Mutations in a nanobody modelled against Lotharella ribosomal protein S25

The starting nanobody covered a largely hydrophobic patch of strands and adjoining loops on 40S ribosomal protein S25 from Lotharella. All structures and binding outcomes described here were computed from models of the complex, not measured.

Target sequence: MVSKKSTRKITNLNTTFSKKISNLSPMIKNDILKEIKLKKVFTSLSISCLLNIKHSIILHIIEKLMFEKHLILIQYSTKEKFYILINPDII

Starting nanobody: QVQLVETGGGLVQAGGSLRLSCAASGNDVSKAVFGWFRQAPGKQRELVAAITYNGSPYYADSVKGRFTISRDNTKGSVYLQMNSLKPEDTAVYYCAAFLYSSSGEQEYYWGRGTQVTVSS

Backbone model:
């Protein structure tokens, strides 16, 4: 069983999207991770609004963290999805 | 596979204090993230505080500075110290545990809840 399935599923449209995300500045990525470590519990919009970073970029980072099992998704209302950071020392 | 039992609720005057306890038992509880949630009548359940497995806490803005979450992994217990209580803190308080199973699925466990009533 291959544990490196964190690579993107590529379709024609996803290829363009994946190239944009894979070229993300390390500074922007590090700012996002720093804020996630600080908040521990957050929504994607809260990070996007605070850092003034496009929401789709935040969602991509969250998706990777979820795949690596660093976050747990909590949904306890019809309107709100919260993510909880399991172990801040790993990311 | 995880059981959660809350205790410590009750009636208290505004400005008073209560300490909630959550006894957690089961496999892998030391690797869980724990949370305290509350639900007032007619309102949606809300996250009050959470604590990671290495003891790092989170607090909702409405309780920051007044409530303290802690955990004791040797006893399998999670606590919520509630100081300077206000009538708007009146709710049923739930202990919750969040973890990944060995198969990689997210698992959620909830206690039965304990009533906290703050009178003015």
């Amino acid at each position: 069983m291959v544990s490196k399935k964190s690579t993107r599923k590529i379709t024609n449209l996803n290829t363009t999207f994946s190239k944009k995300i894979s070229n993300l500045s390390p500074m922007i990525k590090n700012d996002i991770l720093k804020e996630i470590k600080l908040k521990k519990v957050f929504t994607s919009l809260s990070i996007s609004c605070l850092l003034n970073i496009k929401h789709s970029i935040i969602l991509h980072i969250i998706e990777k963290l979820m795949f690596e099992k660093h976050l747990i998704l909590i949904q306890y209302s019809t309107k709100e999805k919260f993510y909880i950071l399991i172990n801040p020392d790993i990311i | 596979q995880v059981q959660l039992v809350e205790t410590g609720g009750g009636l208290v005057q505004a400005g008073g204090s209560l300490r909630l306890s959550c006894a957690a038992s089961g496999n892998d509880v030391s690797k869980a993230v724990f949370g305290w949630f509350r639900q007032a009548p007619g309102k949606q359940r809300e996250l009050v505080a959470a604590i990671t497995y290495n003891g790092s806490p989170y607090y909702a803005d409405s309780v920051k500075g007044r409530f303290t979450i802690s955990r004791d992994n040797t006893k399998g217990s999670v606590y919520l110290q509630m100081n300077s209580l206000k009538p708007e803190d009146t709710a049923v308080y739930y202990c919750a545990a969040f973890l990944y199973s060995s198969s990689g699925e997210q698992e959620y466990y909830w206690g039965r809840g304990t009533q906290v009533t703050v009178s003015s």

Numbering runs sequentially along each chain and follows no antibody scheme. The binder's CDR3 lay on target Leu71 to Ile74 and reached Lys69, Ile84 and Ile86, while Val33 of CDR1 also touched the last two. CDR2 met a more polar edge that included target Lys40, Asn87 and Asp89, and the framework covered target Val41, Ile74 and Tyr76. Each step mutated the parent, meaning the best binder up to that point, and was compared with it.

Step 1. Tyr100 in CDR3 was changed to Leu. The tyrosine had packed against target Lys69, Leu71, Ile72 and Ile86 and hydrogen-bonded to the Leu71 backbone. The mutant was classified as affinity-reducing by prediction and was dropped. Leucine reached only Lys69 and Ile86, probably because it is shorter and has no hydroxyl to offer the backbone.

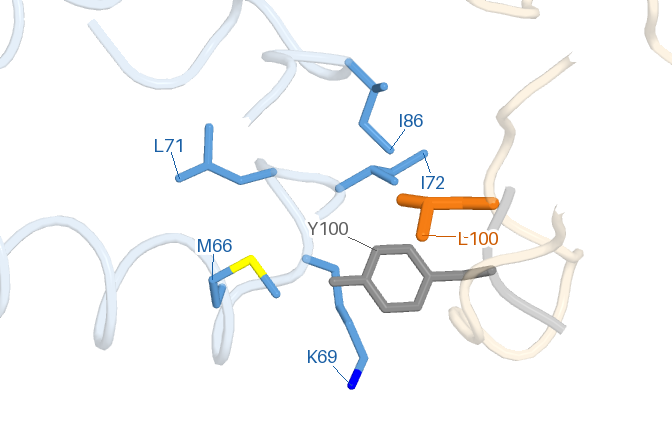
Tyr100 to Leu beside target Lys69, Leu71, Ile72 and Ile86, with the old side chain gray, the new one orange and target residues blue. Dashes in these pictures mark polar contacts in a single prediction; a bond that most other predictions lack is treated as absent in the text.

Step 2. Two CDR2 mutations were combined, Thr52 to Ser and Ser56 to Val. Thr52 had grazed target Leu85, Ile86 and Pro88, and Ser56 had packed against and hydrogen-bonded to target Lys40. In our computational screen, the pair was predicted to weaken binding and was discarded. Ser52 only brushed Ile86, while Val56 packed on Lys40 and Pro88 without the hydrogen bond. A branched side chain may suit position 56 poorly, although neither mutation was isolated.

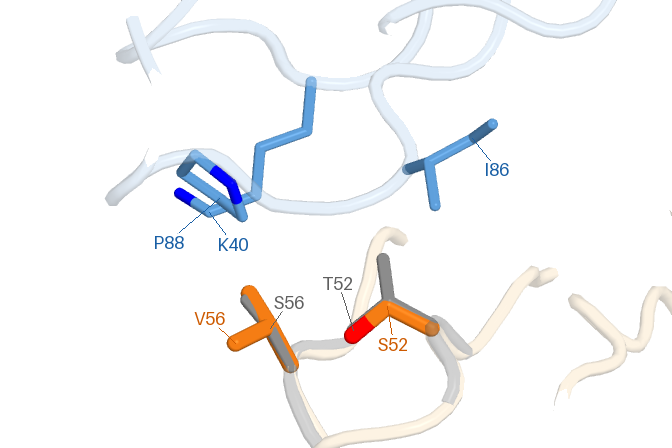
Thr52 to Ser and Ser56 to Val near target Lys40, Ile86 and Pro88, with the old binder laid onto the new pose.

Step 3. Asn54 to Gln in CDR2 was paired with Tyr108 to Phe in CDR3. Asn54 had hydrogen-bonded to target Asp89; Tyr108 had packed on target Ile72, Leu73 and Ile74 and bonded to the Leu73 backbone. The pair left modelled binding about unchanged, so the parent stayed. Both hydrogen bonds disappeared, but Gln54 packed on target Asn87, and Phe108 lay against target Ser6, Arg8, Leu73 and Gln75, pairing its backbone with Ser6. These gains may have offset the losses.

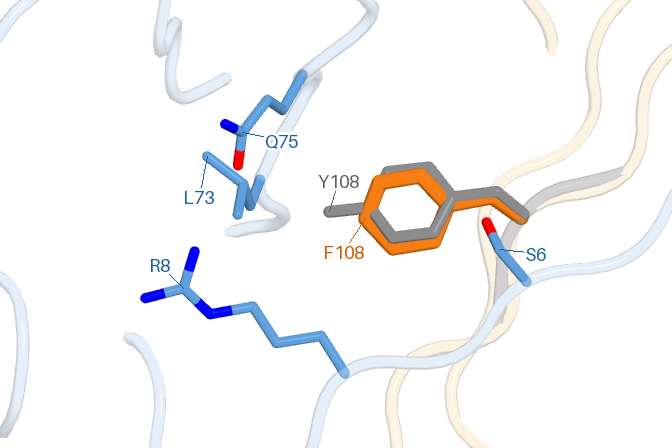
Tyr108 to Phe near target Ser6, Arg8, Leu73 and Gln75, with the old binder laid onto the new pose.

Step 4. Ser56, the partner of target Lys40, became Phe, and Phe98 in CDR3, which covered target Ile72, Ile74 and Ile84, became Asn. The predicted classification was affinity-reducing, and neither mutation was kept. Phe56 found no stable contact, and Asn98 retained only Ile74. A small polar amide is probably poor cover for an isoleucine cluster, though the loss at Lys40 could also have contributed.

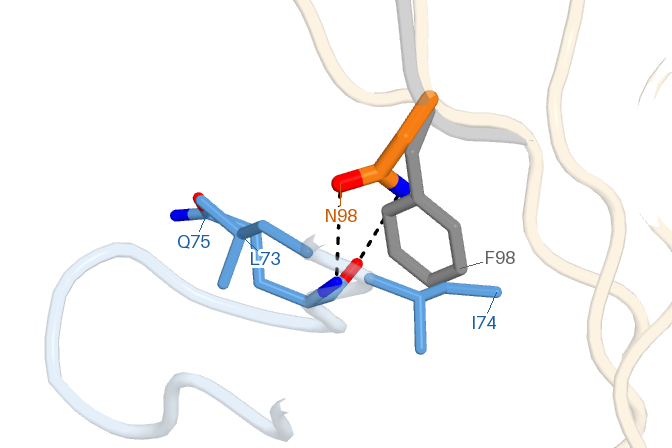
Phe98 to Asn near target Leu73, Ile74 and Gln75, with the old binder laid onto the new pose.

Step 5. Tyr53 to Phe in CDR2 was combined with Tyr108 to Arg. Tyr53 had packed on target Ile86 and Asn87 and hydrogen-bonded to the latter, while Tyr108 lay along target Ile72 to Ile74. The screen predicted essentially unchanged binding, and the parent was retained. Phe53 kept only Ile86, and Arg108 just grazed Leu73. Neither tyrosine therefore appeared essential.

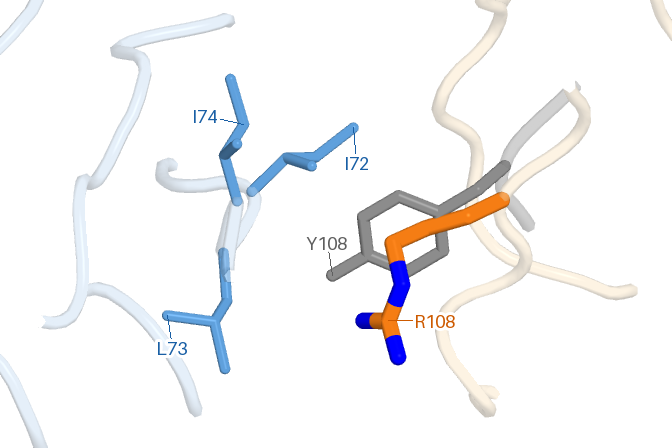
Tyr108 to Arg beside target Ile72, Leu73 and Ile74.

Step 6. Tyr100, set among target Lys69, Leu71, Ile72 and Ile86, was changed to Lys. This greatly weakened predicted binding and was rejected. The complex could not be modelled with confidence, so no new contacts could be assigned. Plausibly, a flexible cation was a poor substitute for a ring between hydrophobic residues and another lysine.

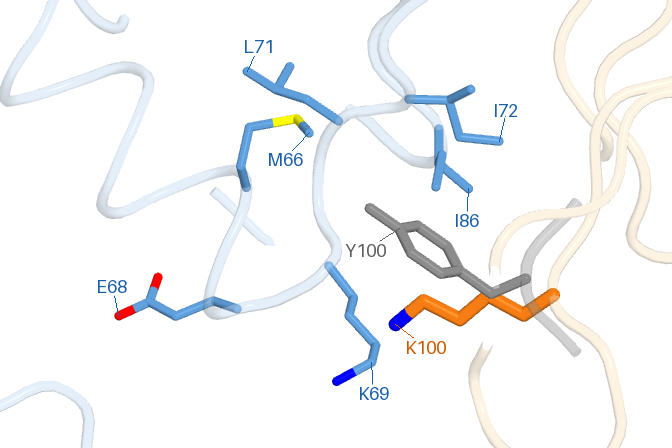
Tyr100 to Lys, laid onto the parent's pose, near target Lys69, Leu71, Ile72 and Ile86.

Step 7. Phe98 and Tyr108 were each changed to Ile. Both had touched target Ile72 and Ile74, with Phe98 also reaching Ile84 and Tyr108 Leu73. The double mutant was computed to be affinity-reducing and was set aside. Ile98 lost Ile84, and Ile108 made only a backbone bond to target Ser6. Since other replacements of Tyr108 had been tolerated, the shorter reach at 98 was the likelier cause.

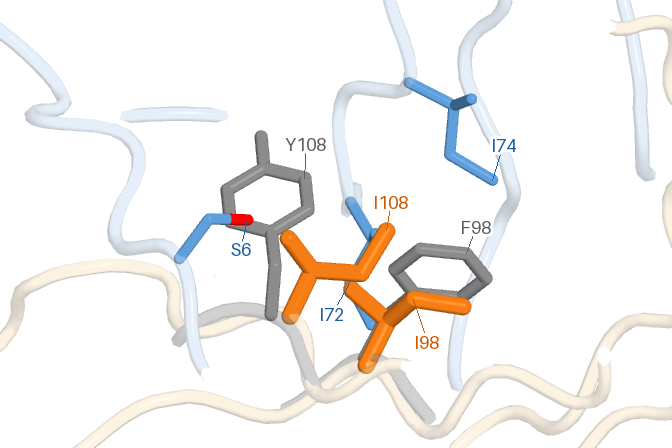
Phe98 to Ile and Tyr108 to Ile near target Ser6, Ile72 and Ile74, with the old binder laid onto the new pose.

Step 8. Thr52 to Ala was paired with Leu99 to Phe in CDR3. Both original residues had been marginal, Thr52 skimming target Leu85, Ile86 and Pro88, and Leu99 skimming target Ile72. In our screen, the pair was predicted to strengthen binding, and this design became the parent. Ala52 packed on Pro88, whereas Phe99 remained marginal. A small nonpolar side chain may have let CDR2 settle against the proline, but the two effects were not separated.

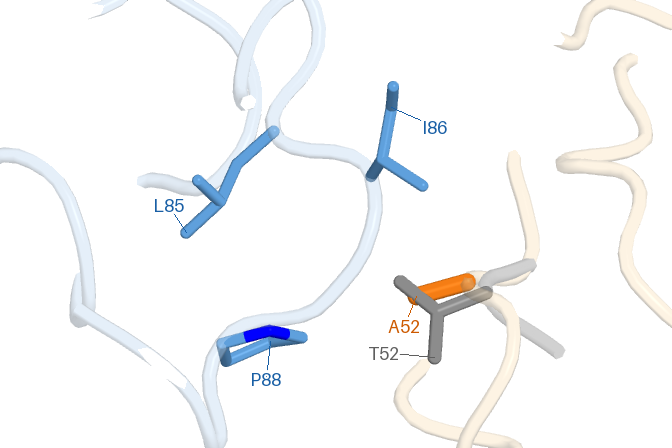
Thr52 to Ala near target Leu85, Ile86 and Pro88, with the old binder laid onto the new pose.

Step 9. Pro57 in CDR2, only lightly in touch with target Lys40, was changed to Thr. This weakened modelled binding to the target and was not retained. Thr57 made no lasting contact, and the binder lost packing between its Leu47 and target Val41 and between its Val33 and target Ile86, while gaining some elsewhere. The rigid proline may have helped hold the loop in shape.

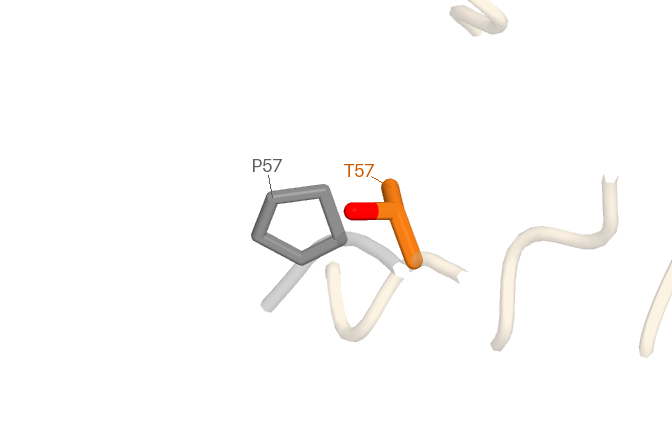
Pro57 to Thr, with no target residue close enough to be drawn.

Step 10. Ala52, which packed on target Pro88, was returned to Thr, and Tyr100 became His. In this parent the tyrosine touched target Lys69, Ile72 and Ile86 and bonded to the Leu71 backbone. The prediction classed the mutant as affinity-reducing, leaving the parent in place. Thr52 lost Pro88, and His100 kept the hydrogen bond but lost Ile86. The smaller ring, the reversion or both could have been responsible.

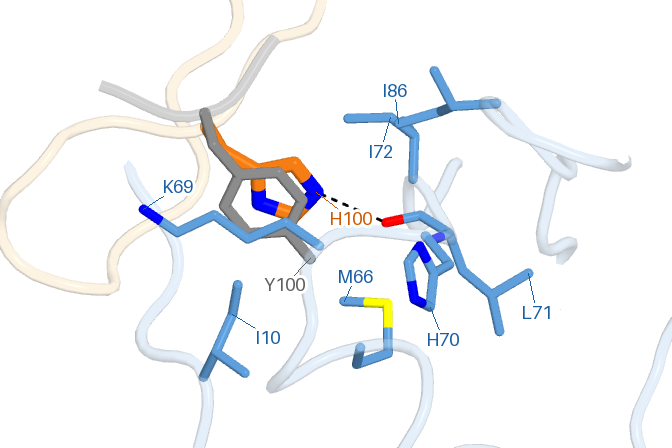
Tyr100 to His near target Lys69, Leu71, Ile72 and Ile86.

Step 11. Tyr100 to Asn was combined with Tyr109 to Thr, also in CDR3. Tyr100 had occupied its site beside target Leu71 and Ile72, and Tyr109 had packed on target Lys5. The screen predicted much weaker binding, and the pair was dropped. No reliable arrangement of the complex emerged. Losing the ring at 100 was a plausible cause, given the earlier single mutants, but Thr109 may have added to it.

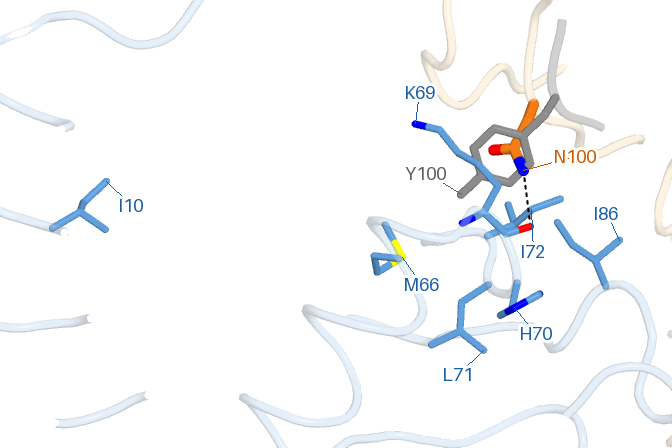
Tyr100 to Asn near target Lys69, Leu71, Ile72 and Ile86.

Step 12. Gly104 in CDR3, which brushed target Ile10 and Lys69, was changed to His. The mutation weakened predicted binding and was discarded. His104 gained a backbone bond with Ile10 and packed on target Phe67, so the contacts did not explain the result. The loop may have needed the conformational freedom of glycine.

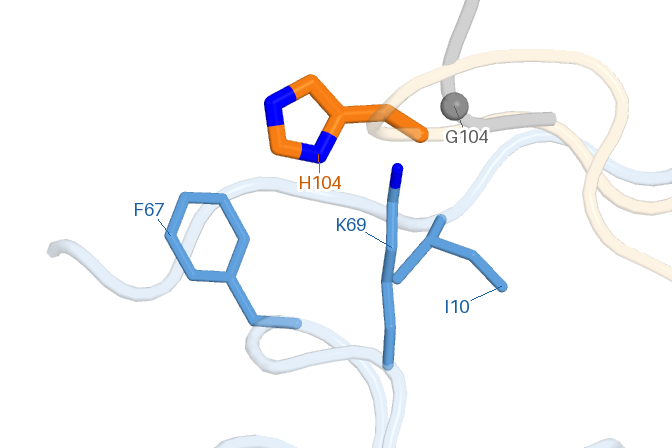
Gly104 to His beside target Ile10, Phe67 and Lys69.

Step 13. Tyr100 to Leu was tested again, now in the parent carrying Ala52 and Phe99, where the tyrosine contacted target Lys69, Leu71, Ile72 and Ile86. It was classified by prediction as strongly affinity-reducing and was rejected. This time the model could not place the binder confidently. Hydrophobicity alone seemed insufficient at a site where tyrosine supplied both a broad ring and a hydrogen bond.

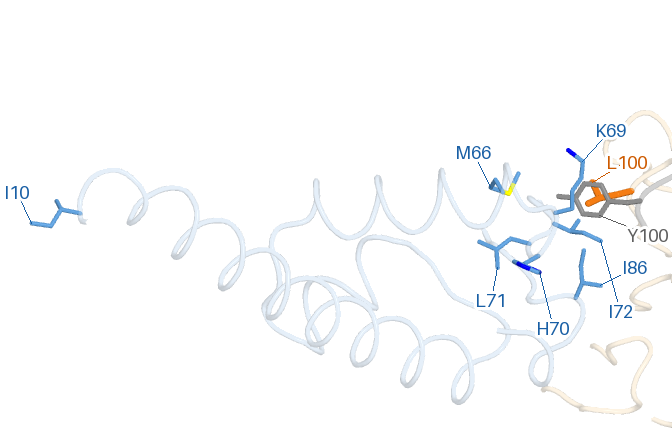
Tyr100 to Leu near target Ile10, Lys69, Leu71, Ile72 and Ile86.

Step 14. Tyr53 was changed to Arg. It had packed on target Asn87 and formed a backbone-to-backbone hydrogen bond with target Ile86. Our screen predicted stronger binding, and the mutant became the parent. Arg53 preserved both contacts and added packing on Ile86. Its long, flexible side chain probably fitted this partly polar edge better than the ring had.

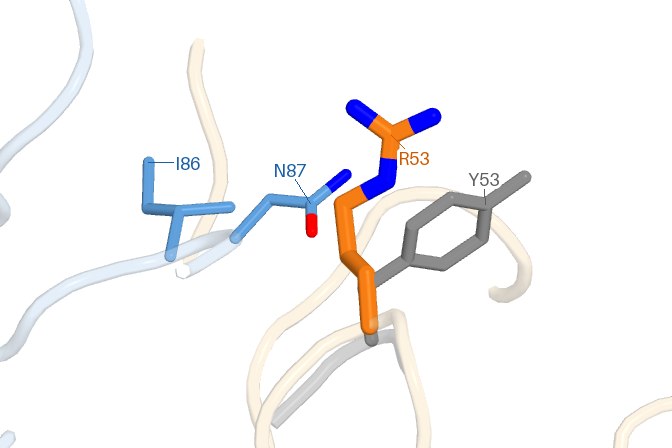
Tyr53 to Arg beside target Ile86 and Asn87.

Step 15. Arg53, lying on target Ile86 and Asn87, became Asn, and Ser56, hydrogen-bonded to target Lys40, became Thr. Together they weakened computed binding, and neither was carried forward. Asn53 held Ile86 but lost Asn87, while Thr56 packed on Lys40 and Pro88 without the hydrogen bond. Reduced reach at 53 or added bulk at 56 could each explain the decline.

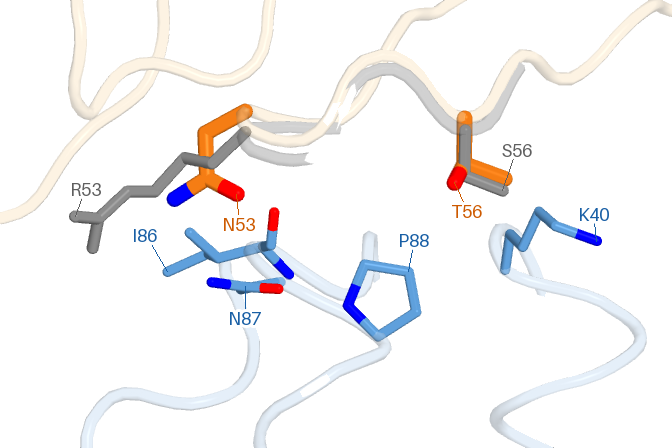
Arg53 to Asn and Ser56 to Thr near target Lys40, Ile86, Asn87 and Pro88.

Step 16. Lys31 to Arg in CDR1 was paired with Tyr108 to Gly. Lys31 had grazed target Ile86. Tyr108 now packed on target Ser6 to Arg8 and Ile72 to Ile74, bonding to the backbones of Ser6 and Leu73. The predicted classification was affinity-enhancing, and the double mutant became the parent. Arg31 stayed peripheral, and Gly108 kept only the Ser6 bond. In the framework, Gln44 and Arg45 engaged target Tyr76 as Phe37 left it, and Leu47 reached target Phe82, although CDR3 lost backbone bonds to target Met66 and Leu71. Removing the ring may have let the binder reseat, but neither mutation was tested alone.

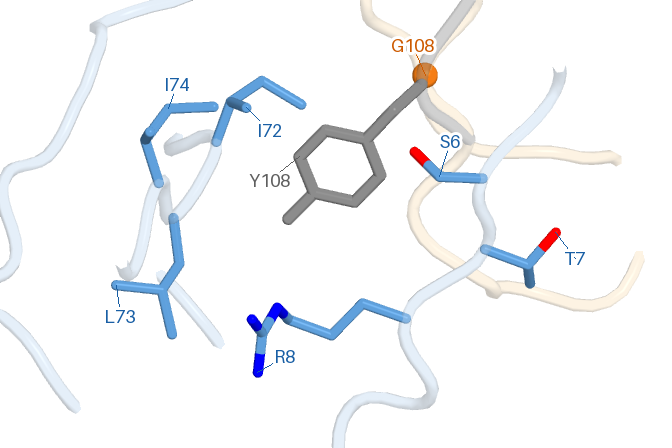
Tyr108 to Gly near target Ser6, Thr7, Arg8, Ile72, Leu73 and Ile74.

Step 17. Tyr58 to Phe in CDR2 was combined with Phe99 to Val. Tyr58 had packed on target Val41, and Phe99 had scarcely reached target Ile72. Binding was predicted to stay about the same, so the parent was kept. The new residues made the same contacts, suggesting that the hydroxyl at 58 and the ring at 99 contributed little.

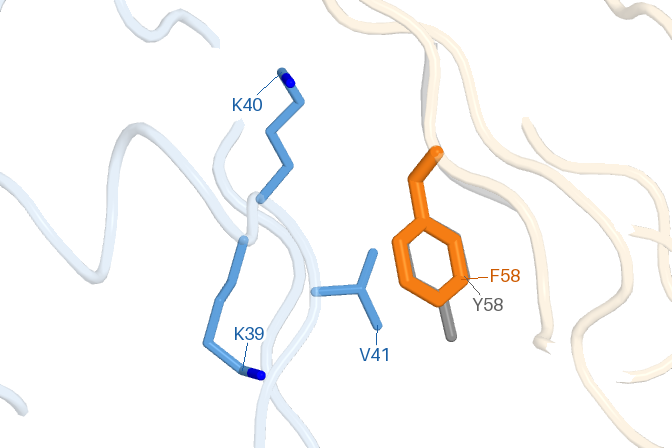
Tyr58 to Phe beside target Lys39, Lys40 and Val41.

Step 18. Asn54 to Gln was paired with Gln106 to Thr in CDR3. Asn54 had packed on target Pro88 and Asp89 and hydrogen-bonded to Asp89. Gln106 had packed on target Arg8, Ile72 and Leu73, bonding to the backbones of Arg8 and Leu73. The pair sharply weakened predicted binding and was dropped. No trustworthy model of the complex was obtained. Because Gln54 had been tolerated in step 3, albeit in another context, the shortening at 106 was the stronger suspect.

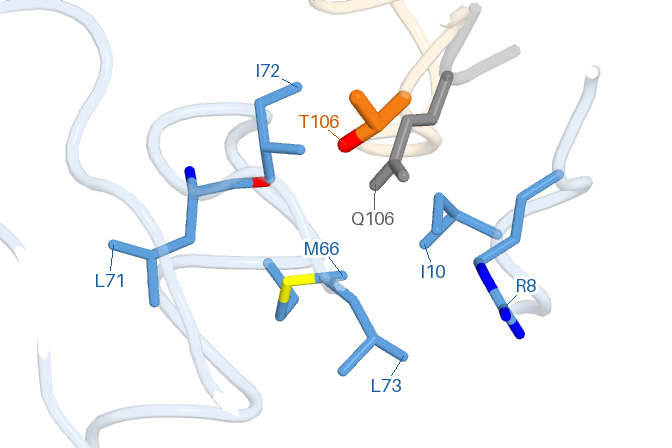
Gln106 to Thr, laid onto the parent's pose, near target Arg8, Leu71, Ile72 and Leu73.

Step 19. Ser56, which in this parent simply packed on target Lys40, was changed to Trp. The mutant was computed to be strongly affinity-reducing and was not kept. Trp56 touched Lys40 and Pro88, but binder Ala52 lost Pro88, and the framework contacts with target Tyr76 shifted from Gln44 and Arg45 to Phe37 and Leu47. The bulky indole probably pushed the binder out of its preferred seating.

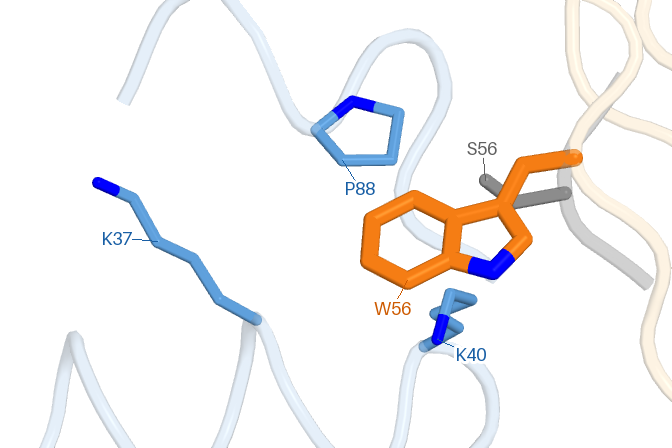
Ser56 to Trp near target Lys37, Lys40 and Pro88.

The best design was the one produced in step 16, carrying Lys31 to Arg, Thr52 to Ala, Tyr53 to Arg, Leu99 to Phe and Tyr108 to Gly. It was predicted to bind far better than the starting nanobody, and its interface was modelled with confidence.

Final nanobody: QVQLVETGGGLVQAGGSLRLSCAASGNDVSRAVFGWFRQAPGKQRELVAAIARNGSPYYADSVKGRFTISRDNTKGSVYLQMNSLKPEDTAVYYCAAFFYSSSGEQEGYWGRGTQVTVSS

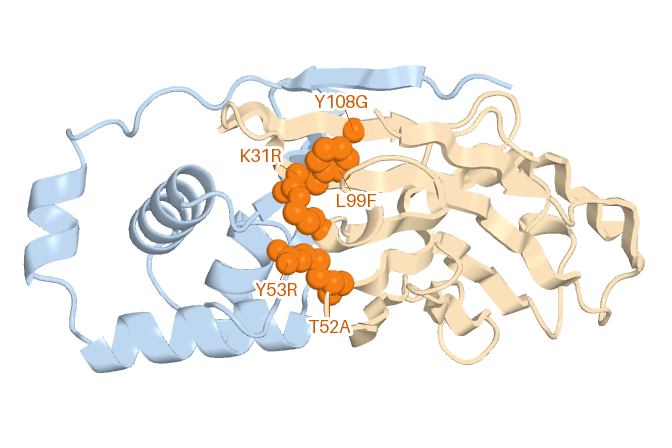
The final complex, with the target pale blue, the binder pale orange and side chains that differ from the start shown as orange spheres.

Overall, the predictions favored aromatic cover of the target's hydrophobic patch. Binder Tyr100 had the clearest support, packing among target Ile10, Lys69, Leu71, Ile72 and Ile86 and bonding to the Leu71 backbone. Phe98 over target Ile72, Ile74 and Ile84, and the long polar Gln106 between target Arg8 and Leu73, also appeared important, though both were changed only in pairs. Backbone bonds from binder Gln106, Gly108 and Trp110 followed the target's N-terminal strand, with no large side chain needed at 108, and binder Glu107 formed a salt bridge with target Lys5.

In CDR2, the models favored a small Ala52 against target Pro88, a long Arg53 along target Ile86 and Asn87, a small Ser56 beside target Lys40, and a ring at 58 on target Val41, with or without its hydroxyl. They argued against replacing Tyr100, shrinking residues 98 or 106, enlarging residue 56, and giving up Pro57 or Gly104, which seemed to matter for loop shape despite making little contact.